A binder for this site on the PTS sugar transporter subunit IIA of Clostridium innocuum had to cover a surface of mixed character: a helical stretch rich in aromatic side chains, beside loops that offered both nonpolar groups and polar backbone. The chemical problem was to bury the greasy parts closely without stranding polar groups away from water.

The target sequence: MKDKEEILDIICRNAIEKYKLDDEFLEVIKAREQITSSYFGNCIAVPHPLTPFSDETFVSLGVLKKPIAWDKNHNVRVVMLVSIEKNNPKAFQFWYYMSTFVRNEELLQNFFKKTSFLRFTEILKISLEKDFD

The starting binder, a nanobody: QVQLQESGGGLVQPGGSLRLSCAASGRLDSNKTPSWFRQAPGKEREFVAVALRSTGSTFYADSVQGRFTVSRDDAKNTVYLQMNSLKPEDTAVYYCAIVDEDYGPDGVDYWGQGTQVTVSA

Co-folded model of the target and the binder:
């Protein structure tokens, strides 16, 4: 059974390869996670860097076969790695809806009316098929 | 070393208006901005509104959209919240908080003391 550190290693290394990131990205994610848990609610964790690290914004999703302990009080089933480029004008809005998304599916649908709810779902399915058995 | 001072709270009838102010003292990095939150009795703190310094854009929680207006006076380092068409469910302690614009409402660095808003018939 994979643990939190193993899951972070897998999802971060996949992102490093896909988005051509410096290897330091994994350490940056782990450092941020140690400040406070990235648990957002409803069995979802959202690991992210403390400060903007990547040249482009991306989301990498992993859906776990079994829930794992993420912090003292919470287990997670979905790990959503997020990296937002510096000065992205949608960053604040994104984080607002991410924090409310895990509580209200209707709000997520409203947020993605202009971007594509189906496209977001495709990212989830791709991550499940490739990143975690 | 940033200090926040909220003012403007009070008692108001349904349909009334109030204007809150948040004065920030000290230096803020360009990606940090005062933002409005509130906490109703028995509930968790929730985001209300922000005027982003980086872009000048404003963003509102769905529950207050169209009724509340956030604005800034950069010369005074002060953020305002104009609250119109107030409802009993707007009753809460309203907080000013310094947020990181890159990380949304979860990126709060500092909280103010809060100011009580009560909407009652």
């Amino acid at each position: 059974m994979k643990d939190k550190e193993e899951i972070l290693d897998i999802i971060c290394r996949n992102a490093i390869e896909k988005y051509k990131l410096d290897d330091e990205f994994l350490e940056v994610i782990k450092a941020r996670e140690q400040i406070t848990s990235s648990y957002f609610g409803n069995c979802i964790a959202v690991p992210h860097p403390l400060t903007p690290f990547s040249d482009e914004t991306f989301v990498s999703l992993g859906v776990l076969k079994k829930p794992i302990a993420w912090d003292k009080n919470h287990n997670v089933r979905v790990v959503m790695l997020v990296s937002i480029e510096k000065n992205n004008p949608k960053a604040f809005q994104f984080w607002y809806y991410m924090s409310t998304f895990v509580r209200n599916e209707e709000l997520l649908q409203n947020f993605f009316k202009k971007t594509s709810f189906l496209r977001f779902t495709e990212i989830l399915k791709i991550s499940l098929e490739k990143d975690f058995d | 070393q940033v200090q926040l001072q909220e003012s403007g709270g009070g008692l108001v009838q349904p349909g009334g208006s109030l204007r809150l102010s948040c004065a920030a003292s000290g230096r803020l990095d360009s990606n940090k901005t005062p933002s409005w939150f509130r906490q109703a009795p028995g509930k968790e703190r929730e985001f209300v509104a922000v005027a982003l310094r980086s872009t000048g854009s404003t963003f509102y929680a769905d529950s207050v959209q169209g009724r509340f207006t956030v604005s800034r006076d950069d010369a005074k380092n002060t953020v305002y919240l104009q609250m119109n068409s107030l409802k009993p469910e707007d009753t809460a302690v309203y907080y000013c908080a310094i947020v990181d614009e890159d990380y949304g409402p979860d990126g709060v660095d500092y909280w103010g003391q809060g100011t009580q808003v009560t909407v009652s018939a």

All structures and outcomes here were computed by a model, and none was verified experimentally. Residues were numbered sequentially along each chain, not by an antibody scheme.

In the starting complex, binder residues F47, V50, L52, F59, V99 and P105 gathered around target F92, while binder Y103 lay against the target loop from H48 to T51. Each mutant was made from, and compared with, the best design so far, called the baseline.

## Mutant 1: E101M

Binder E101, in CDR3, only grazed target A91 and F92. Its replacement by methionine scored below the baseline, and the model could not place the binder with confidence. Such faint original contacts did not explain the loss.

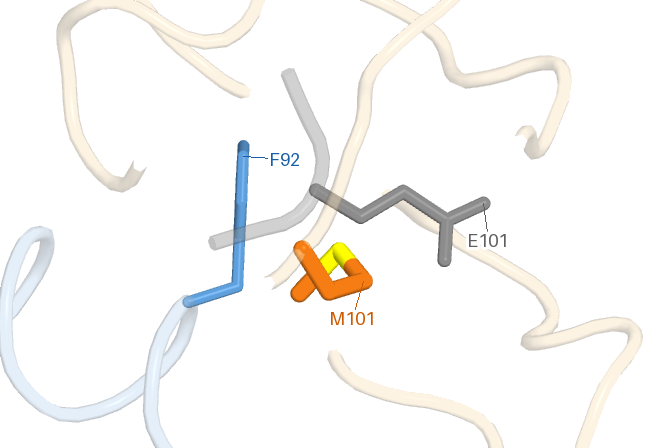
E101M near target F92, with the old side chain in gray, the new one in orange and the target in blue. Only one of the repeated predictions is pictured each time, with dashes for its possible hydrogen bonds; the description keeps to bonds found in a majority of the models.

## Mutant 2: L52D

L52, in the binder's CDR2, rested against target F92. Aspartate there was disfavored by the calculation. No reliable binding geometry emerged, probably because a carboxylate is costly to strip of water and makes a poor partner for a phenyl ring.

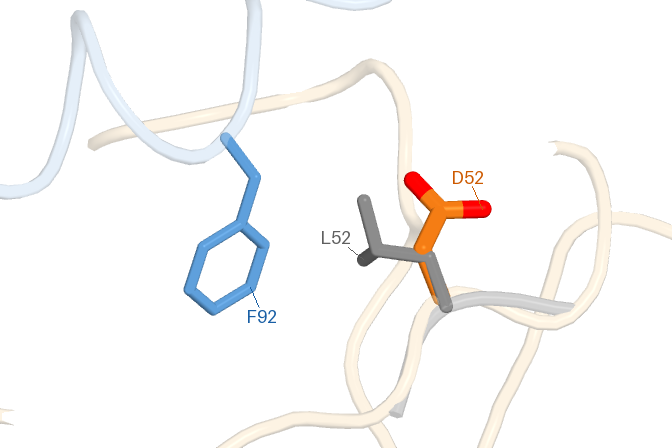
L52D overlaid on the earlier pose, beside target F92.

## Mutant 3: P105L

This mutation put leucine in place of a CDR3 proline that touched target F92 and Y96. It was predicted to destabilize the complex, and the pose became uncertain. Both residues are nonpolar, so proline's compact ring or its restraint on the backbone may have been what mattered.

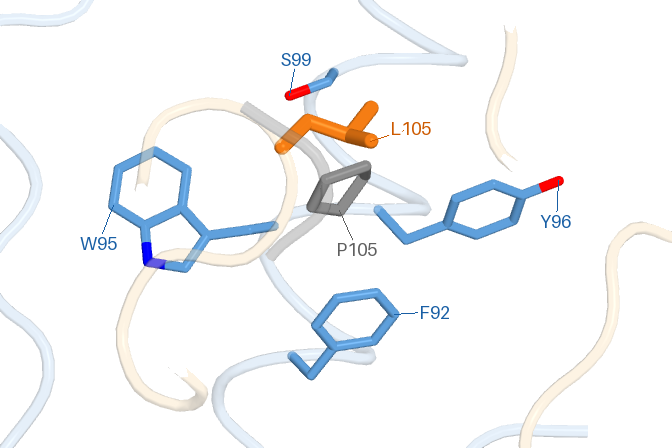
P105L with target F92, W95, Y96 and S99.

## Mutant 4: P105R

The same proline, set against target F92 and Y96, was changed to arginine. The mutant scored about level with the baseline and was not kept.

The binder adopted a different pose. Its R105 lay against target F40, hydrogen-bonded to the backbone of target S37 and used its own backbone to bond with target R103, but also approached the like charge of target R32. The tie probably reflected a different set of gains and costs, and did not show that arginine suited the original position.

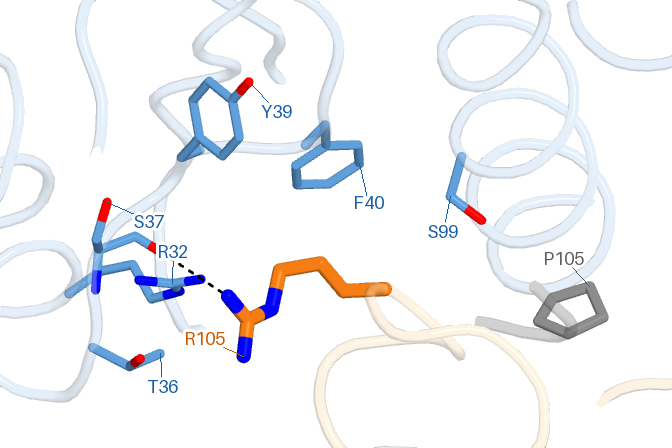
P105R with the old binder overlaid on the new pose, near target R32, S37 and F40.

## Mutant 5: V99I

V99, in CDR3, contacted target F92, and isoleucine enlarged it by a single carbon. The calculation disfavored the change and gave no dependable pose. There may have been little spare room beside the target ring.

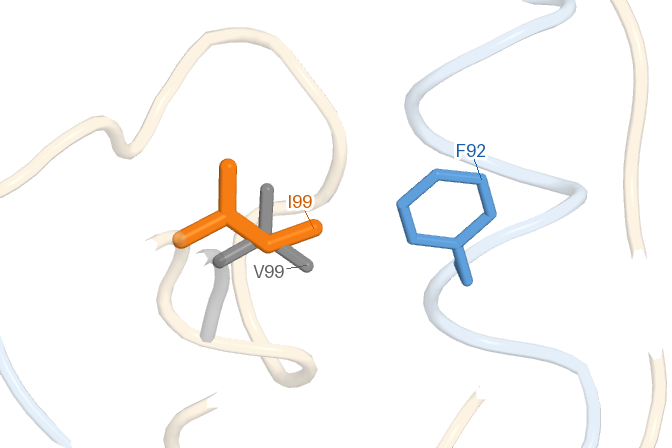
V99I beside target F92.

## Mutant 6: L52F

Binder L52, a neighbor of target F92, was exchanged for phenylalanine. This mutant scored above the baseline, and L52F was carried forward. The new ring kept the contact with F92. A broader, aromatic surface probably covered it better, consistent with the poor showing of the small, charged aspartate.

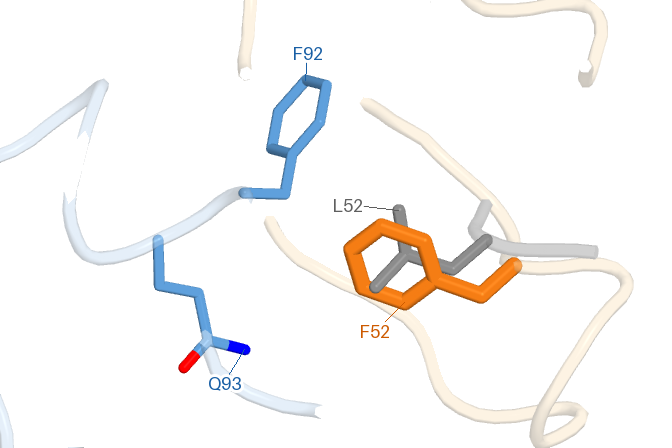
L52F with target F92 and Q93.

## Mutant 7: E101L

In the new baseline, binder E101 shared a main-chain hydrogen bond with target F92. Substituting leucine was predicted to destabilize the complex greatly, and the binder's placement was unresolved. Leucine has the same backbone groups, so that bond alone could not account for the result. As with methionine, a nonpolar side chain may have altered the shape of the loop.

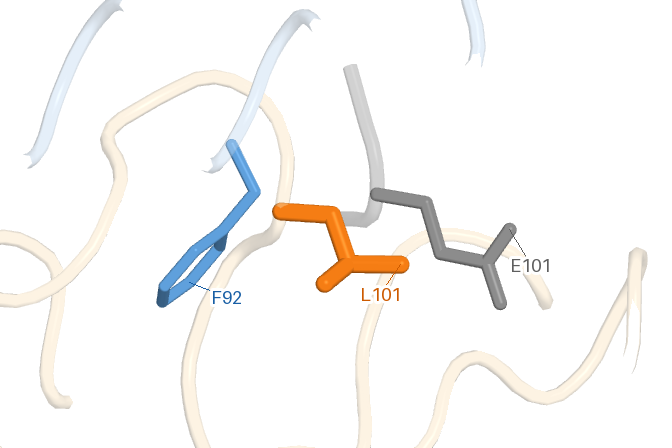
E101L next to target F92.

## Mutant 8: V50W/G104L/P105W

Three binder residues were enlarged together: V50 in CDR2, which touched target F92; G104 in CDR3, which brushed F92 and W95; and P105, which met F92 and Y96. The combination scored far below the baseline, without a trustworthy pose. Crowding was a plausible cause, although no single mutation could be blamed.

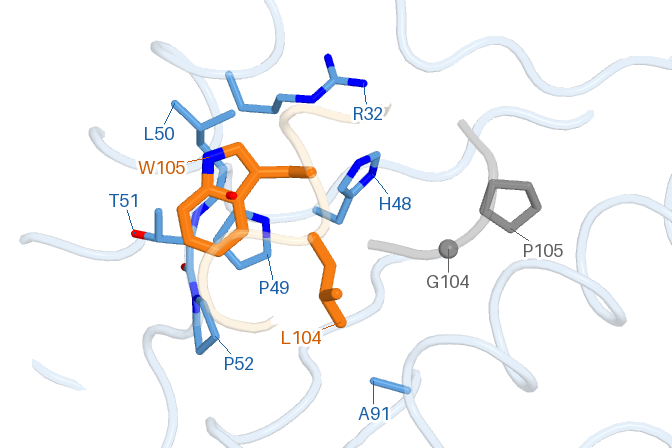
P105W and G104L overlaid on the earlier pose, with target R32, H48 to P52, and A91.

## Mutant 9: V50L/F59N/G104V

Binder F59, in CDR2, spanned target F92, Q93, Y96 and Y97. It became asparagine, while V50, against target F92, and G104, just reaching F92 and W95, both gained bulk. The calculation strongly disfavored this set and left the arrangement in doubt. Lost aromatic surface, crowding or both could have been responsible.

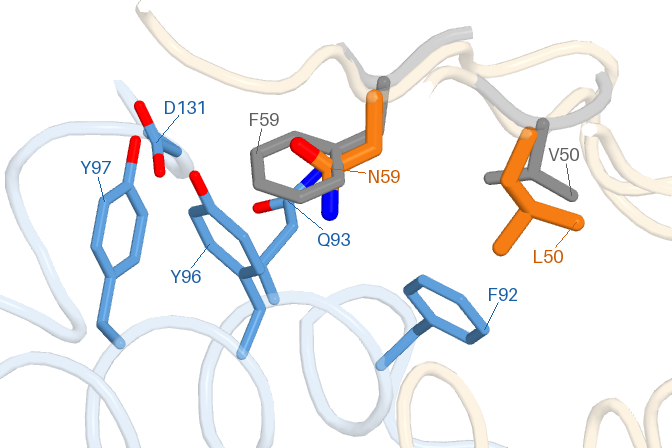
F59N and V50L overlaid on the earlier pose, with target F92, Q93, Y96 and Y97.

## Mutant 10: G104R

Binder G104, with its slight contact to target F92 and W95, was mutated alone to arginine. The result fell below the baseline, and no convincing complex was modelled. A long, charged side chain may have been hard to house near those rings, or the loop may have needed glycine's flexibility.

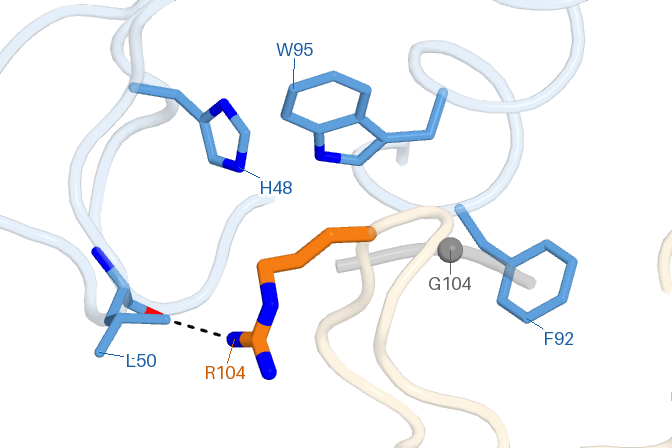
G104R among target H48, L50, F92 and W95.

## Mutant 11: F59W

Tryptophan replaced the binder phenylalanine that lay across target F92, Q93, Y96 and Y97. A large destabilization was predicted, with no well-defined pose. Aromatic character was evidently not enough, and the larger double ring probably did not fit where the phenyl group had.

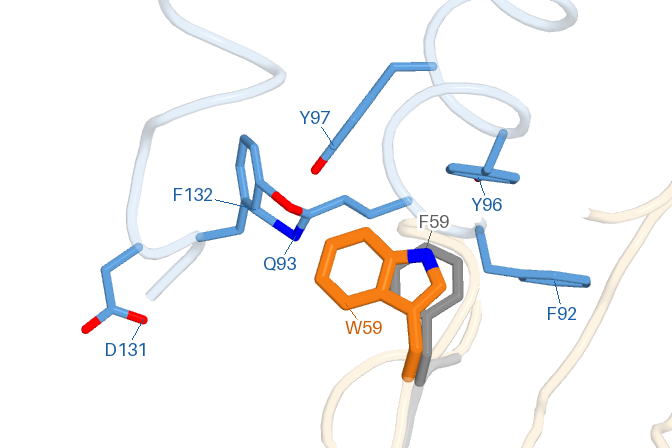
F59W with target F92, Q93, Y96, Y97, D131 and F132.

## Mutant 12: G104A

Alanine added only a methyl group to binder G104, at the fringe of target F92 and W95. The mutant was disfavored by the calculation and could not be positioned reliably. Since both a small neutral residue and a large charged one lost ground, the likely need was for glycine itself, through either tight space or the backbone angles it allows.

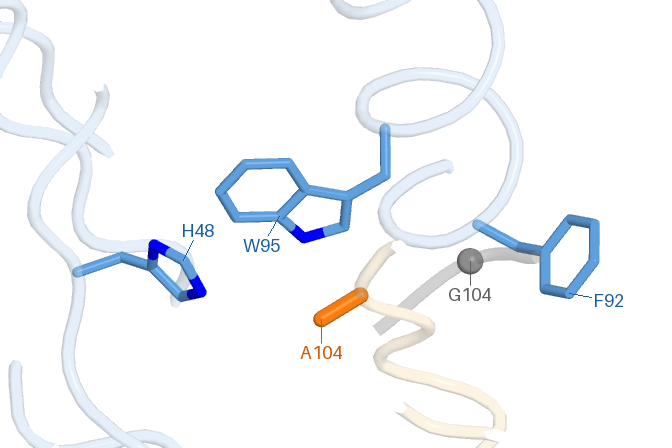
G104A overlaid on the earlier pose, near target H48, F92 and W95.

## Mutant 13: P105F

Phenylalanine took the place of the binder proline adjoining target F92 and Y96. It scored below the baseline, leaving the new contacts uncertain. As with leucine, extra nonpolar surface apparently did not make up for proline's shape in this pose.

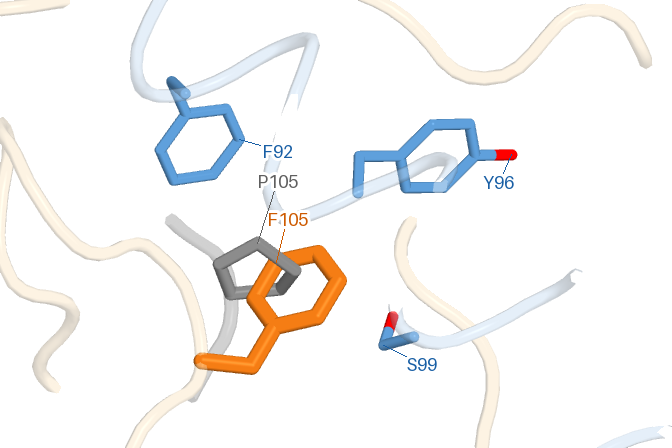
P105F with target F92, Y96 and S99.

## Mutant 14: V50K/D102E/P105D

Charges were introduced at binder V50, against target F92, and at P105, against F92 and Y96. Glutamate also lengthened D102 in CDR3, which touched target P52 and hydrogen-bonded through its backbone to W95. The calculation heavily disfavored the mutant and settled on no clear pose. Burying charge against aromatic rings was a likely penalty, but the three effects were not separated.

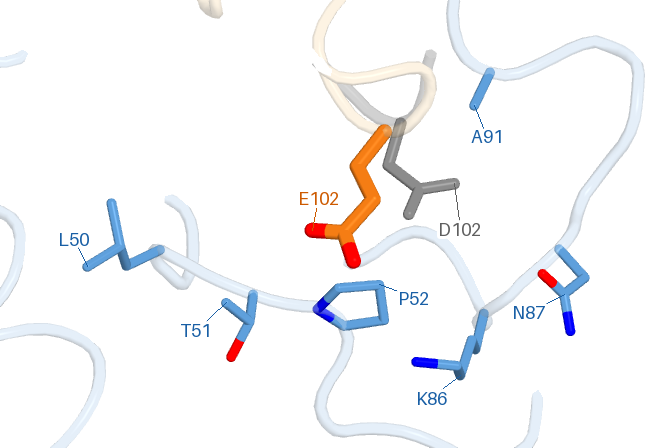
D102E overlaid on the earlier pose, with target L50 to P52, K86, N87 and A91.

## Mutant 15: F52V/F59D/G104I

This mutant removed two binder rings, F52 from beside target F92 and F59 from across F92, Q93, Y96 and Y97. It also put isoleucine at G104, which skimmed target F92 and W95. It scored far below the baseline and yielded no credible geometry. Reduced packing, a buried acid and the loss of glycine might each have contributed.

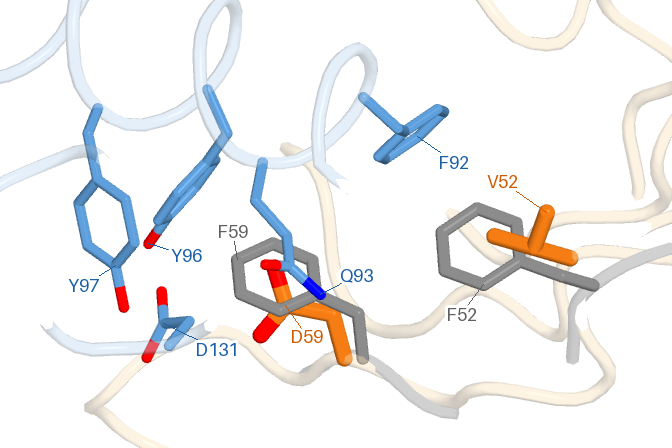
F59D and F52V overlaid on the earlier pose, with target F92, Q93, Y96 and Y97.

## Mutant 16: D102F

Binder D102, which met target P52 and bonded through its backbone to W95, became phenylalanine. The mutation was predicted to stabilize the complex and joined L52F in the baseline.

F102 nestled against target P52, I84 and A91, and its backbone now paired with that of target F92. Next door, binder Y103 gained contact with P52 but lost its hydrogen bond to the backbone of target L50. The likely benefit came from giving a nonpolar patch a ring in place of a carboxylate.

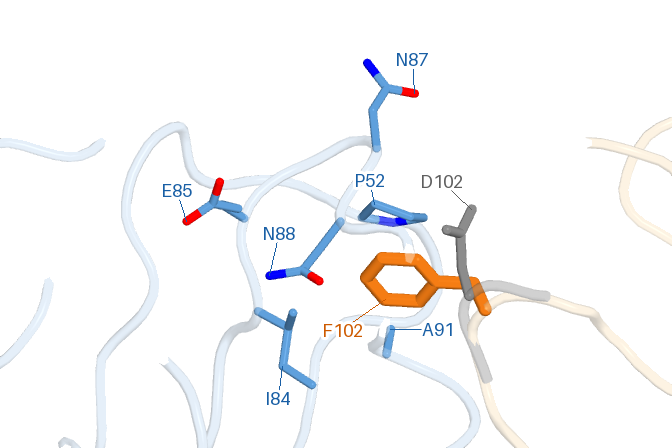
D102F with target P52, I84, E85, N87, N88 and A91.

## Mutant 17: E101V

Binder E101, now in only marginal contact with target F92, was changed to valine. The calculation strongly disfavored it, and the pose was indeterminate. Again the contacts offered no explanation. With methionine, leucine and valine all disfavored, glutamate may have helped indirectly, perhaps by keeping this part of CDR3 turned toward water.

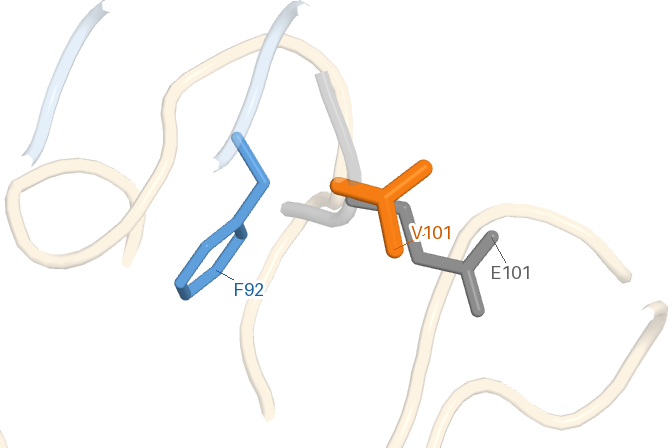
E101V beside target F92.

## Mutant 18: P34M/Y103F/G107S

Binder Y103 lay against target H48, L50, T51, P52 and W95 and hydrogen-bonded to the backbone of P49. Its hydroxyl was removed, alongside mutations at P34 in CDR1 and G107 in CDR3, neither of which touched the target consistently. The mutant scored far above the baseline, and all three mutations were kept.

F103 retained the contacts with target H48, L50, T51 and P52, but not the hydrogen bond or the contact with W95, which binder P105 now reached. M34 and S107 made no lasting target contacts. A ring without a hydroxyl may have been easier to bury, or the other mutations may have reshaped the loops, but none could be credited individually.

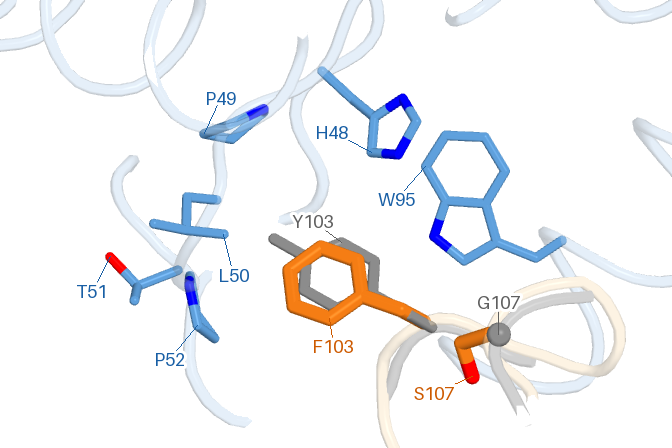
Y103F and G107S with target H48 to P52 and W95.

## The design and its lessons

The best design overall was P34M/L52F/D102F/Y103F/G107S, which scored far above the start and had a confidently predicted interface.

Its sequence: QVQLQESGGGLVQPGGSLRLSCAASGRLDSNKTMSWFRQAPGKEREFVAVAFRSTGSTFYADSVQGRFTVSRDDAKNTVYLQMNSLKPEDTAVYYCAIVDEFFGPDSVDYWGQGTQVTVSA

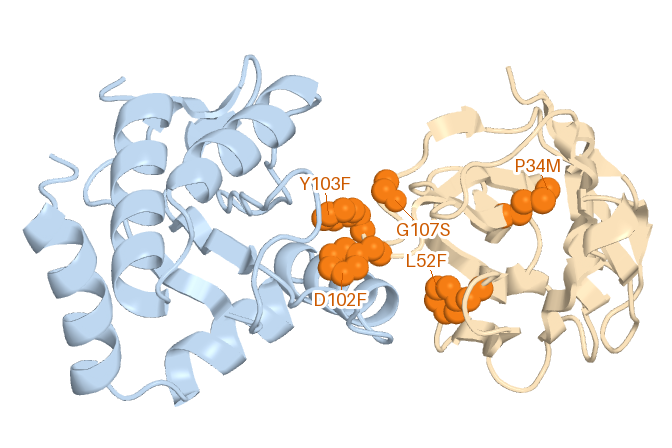
The whole final complex, with the target in pale blue, the binder in pale orange and side chains that differ from the start as orange spheres.

The predictions favored a close-fitting nonpolar enclosure for target F92, built from binder F47, V50, F52, F59, V99 and P105, with F47, F59, A61 and P105 covering target Y96. Size mattered position by position: phenylalanine was preferred to leucine at 52 and to tryptophan at 59, and valine to isoleucine at 99. For the target's loops, the favored design offered two more rings, F102 against P52, I84 and A91, and F103 against H48 and L50 to P52. Binder D106 added a hydrogen bond to target S99 and a salt bridge to target R103, although its contribution was never tested by mutation.

The predictions also favored keeping binder E101 and G104 despite their sparse contacts, and P105 for this pose. They weighed against nonpolar replacements at 101, a side chain at 104, extra bulk at 59 or 99, and charged residues in the enclosure around target F92.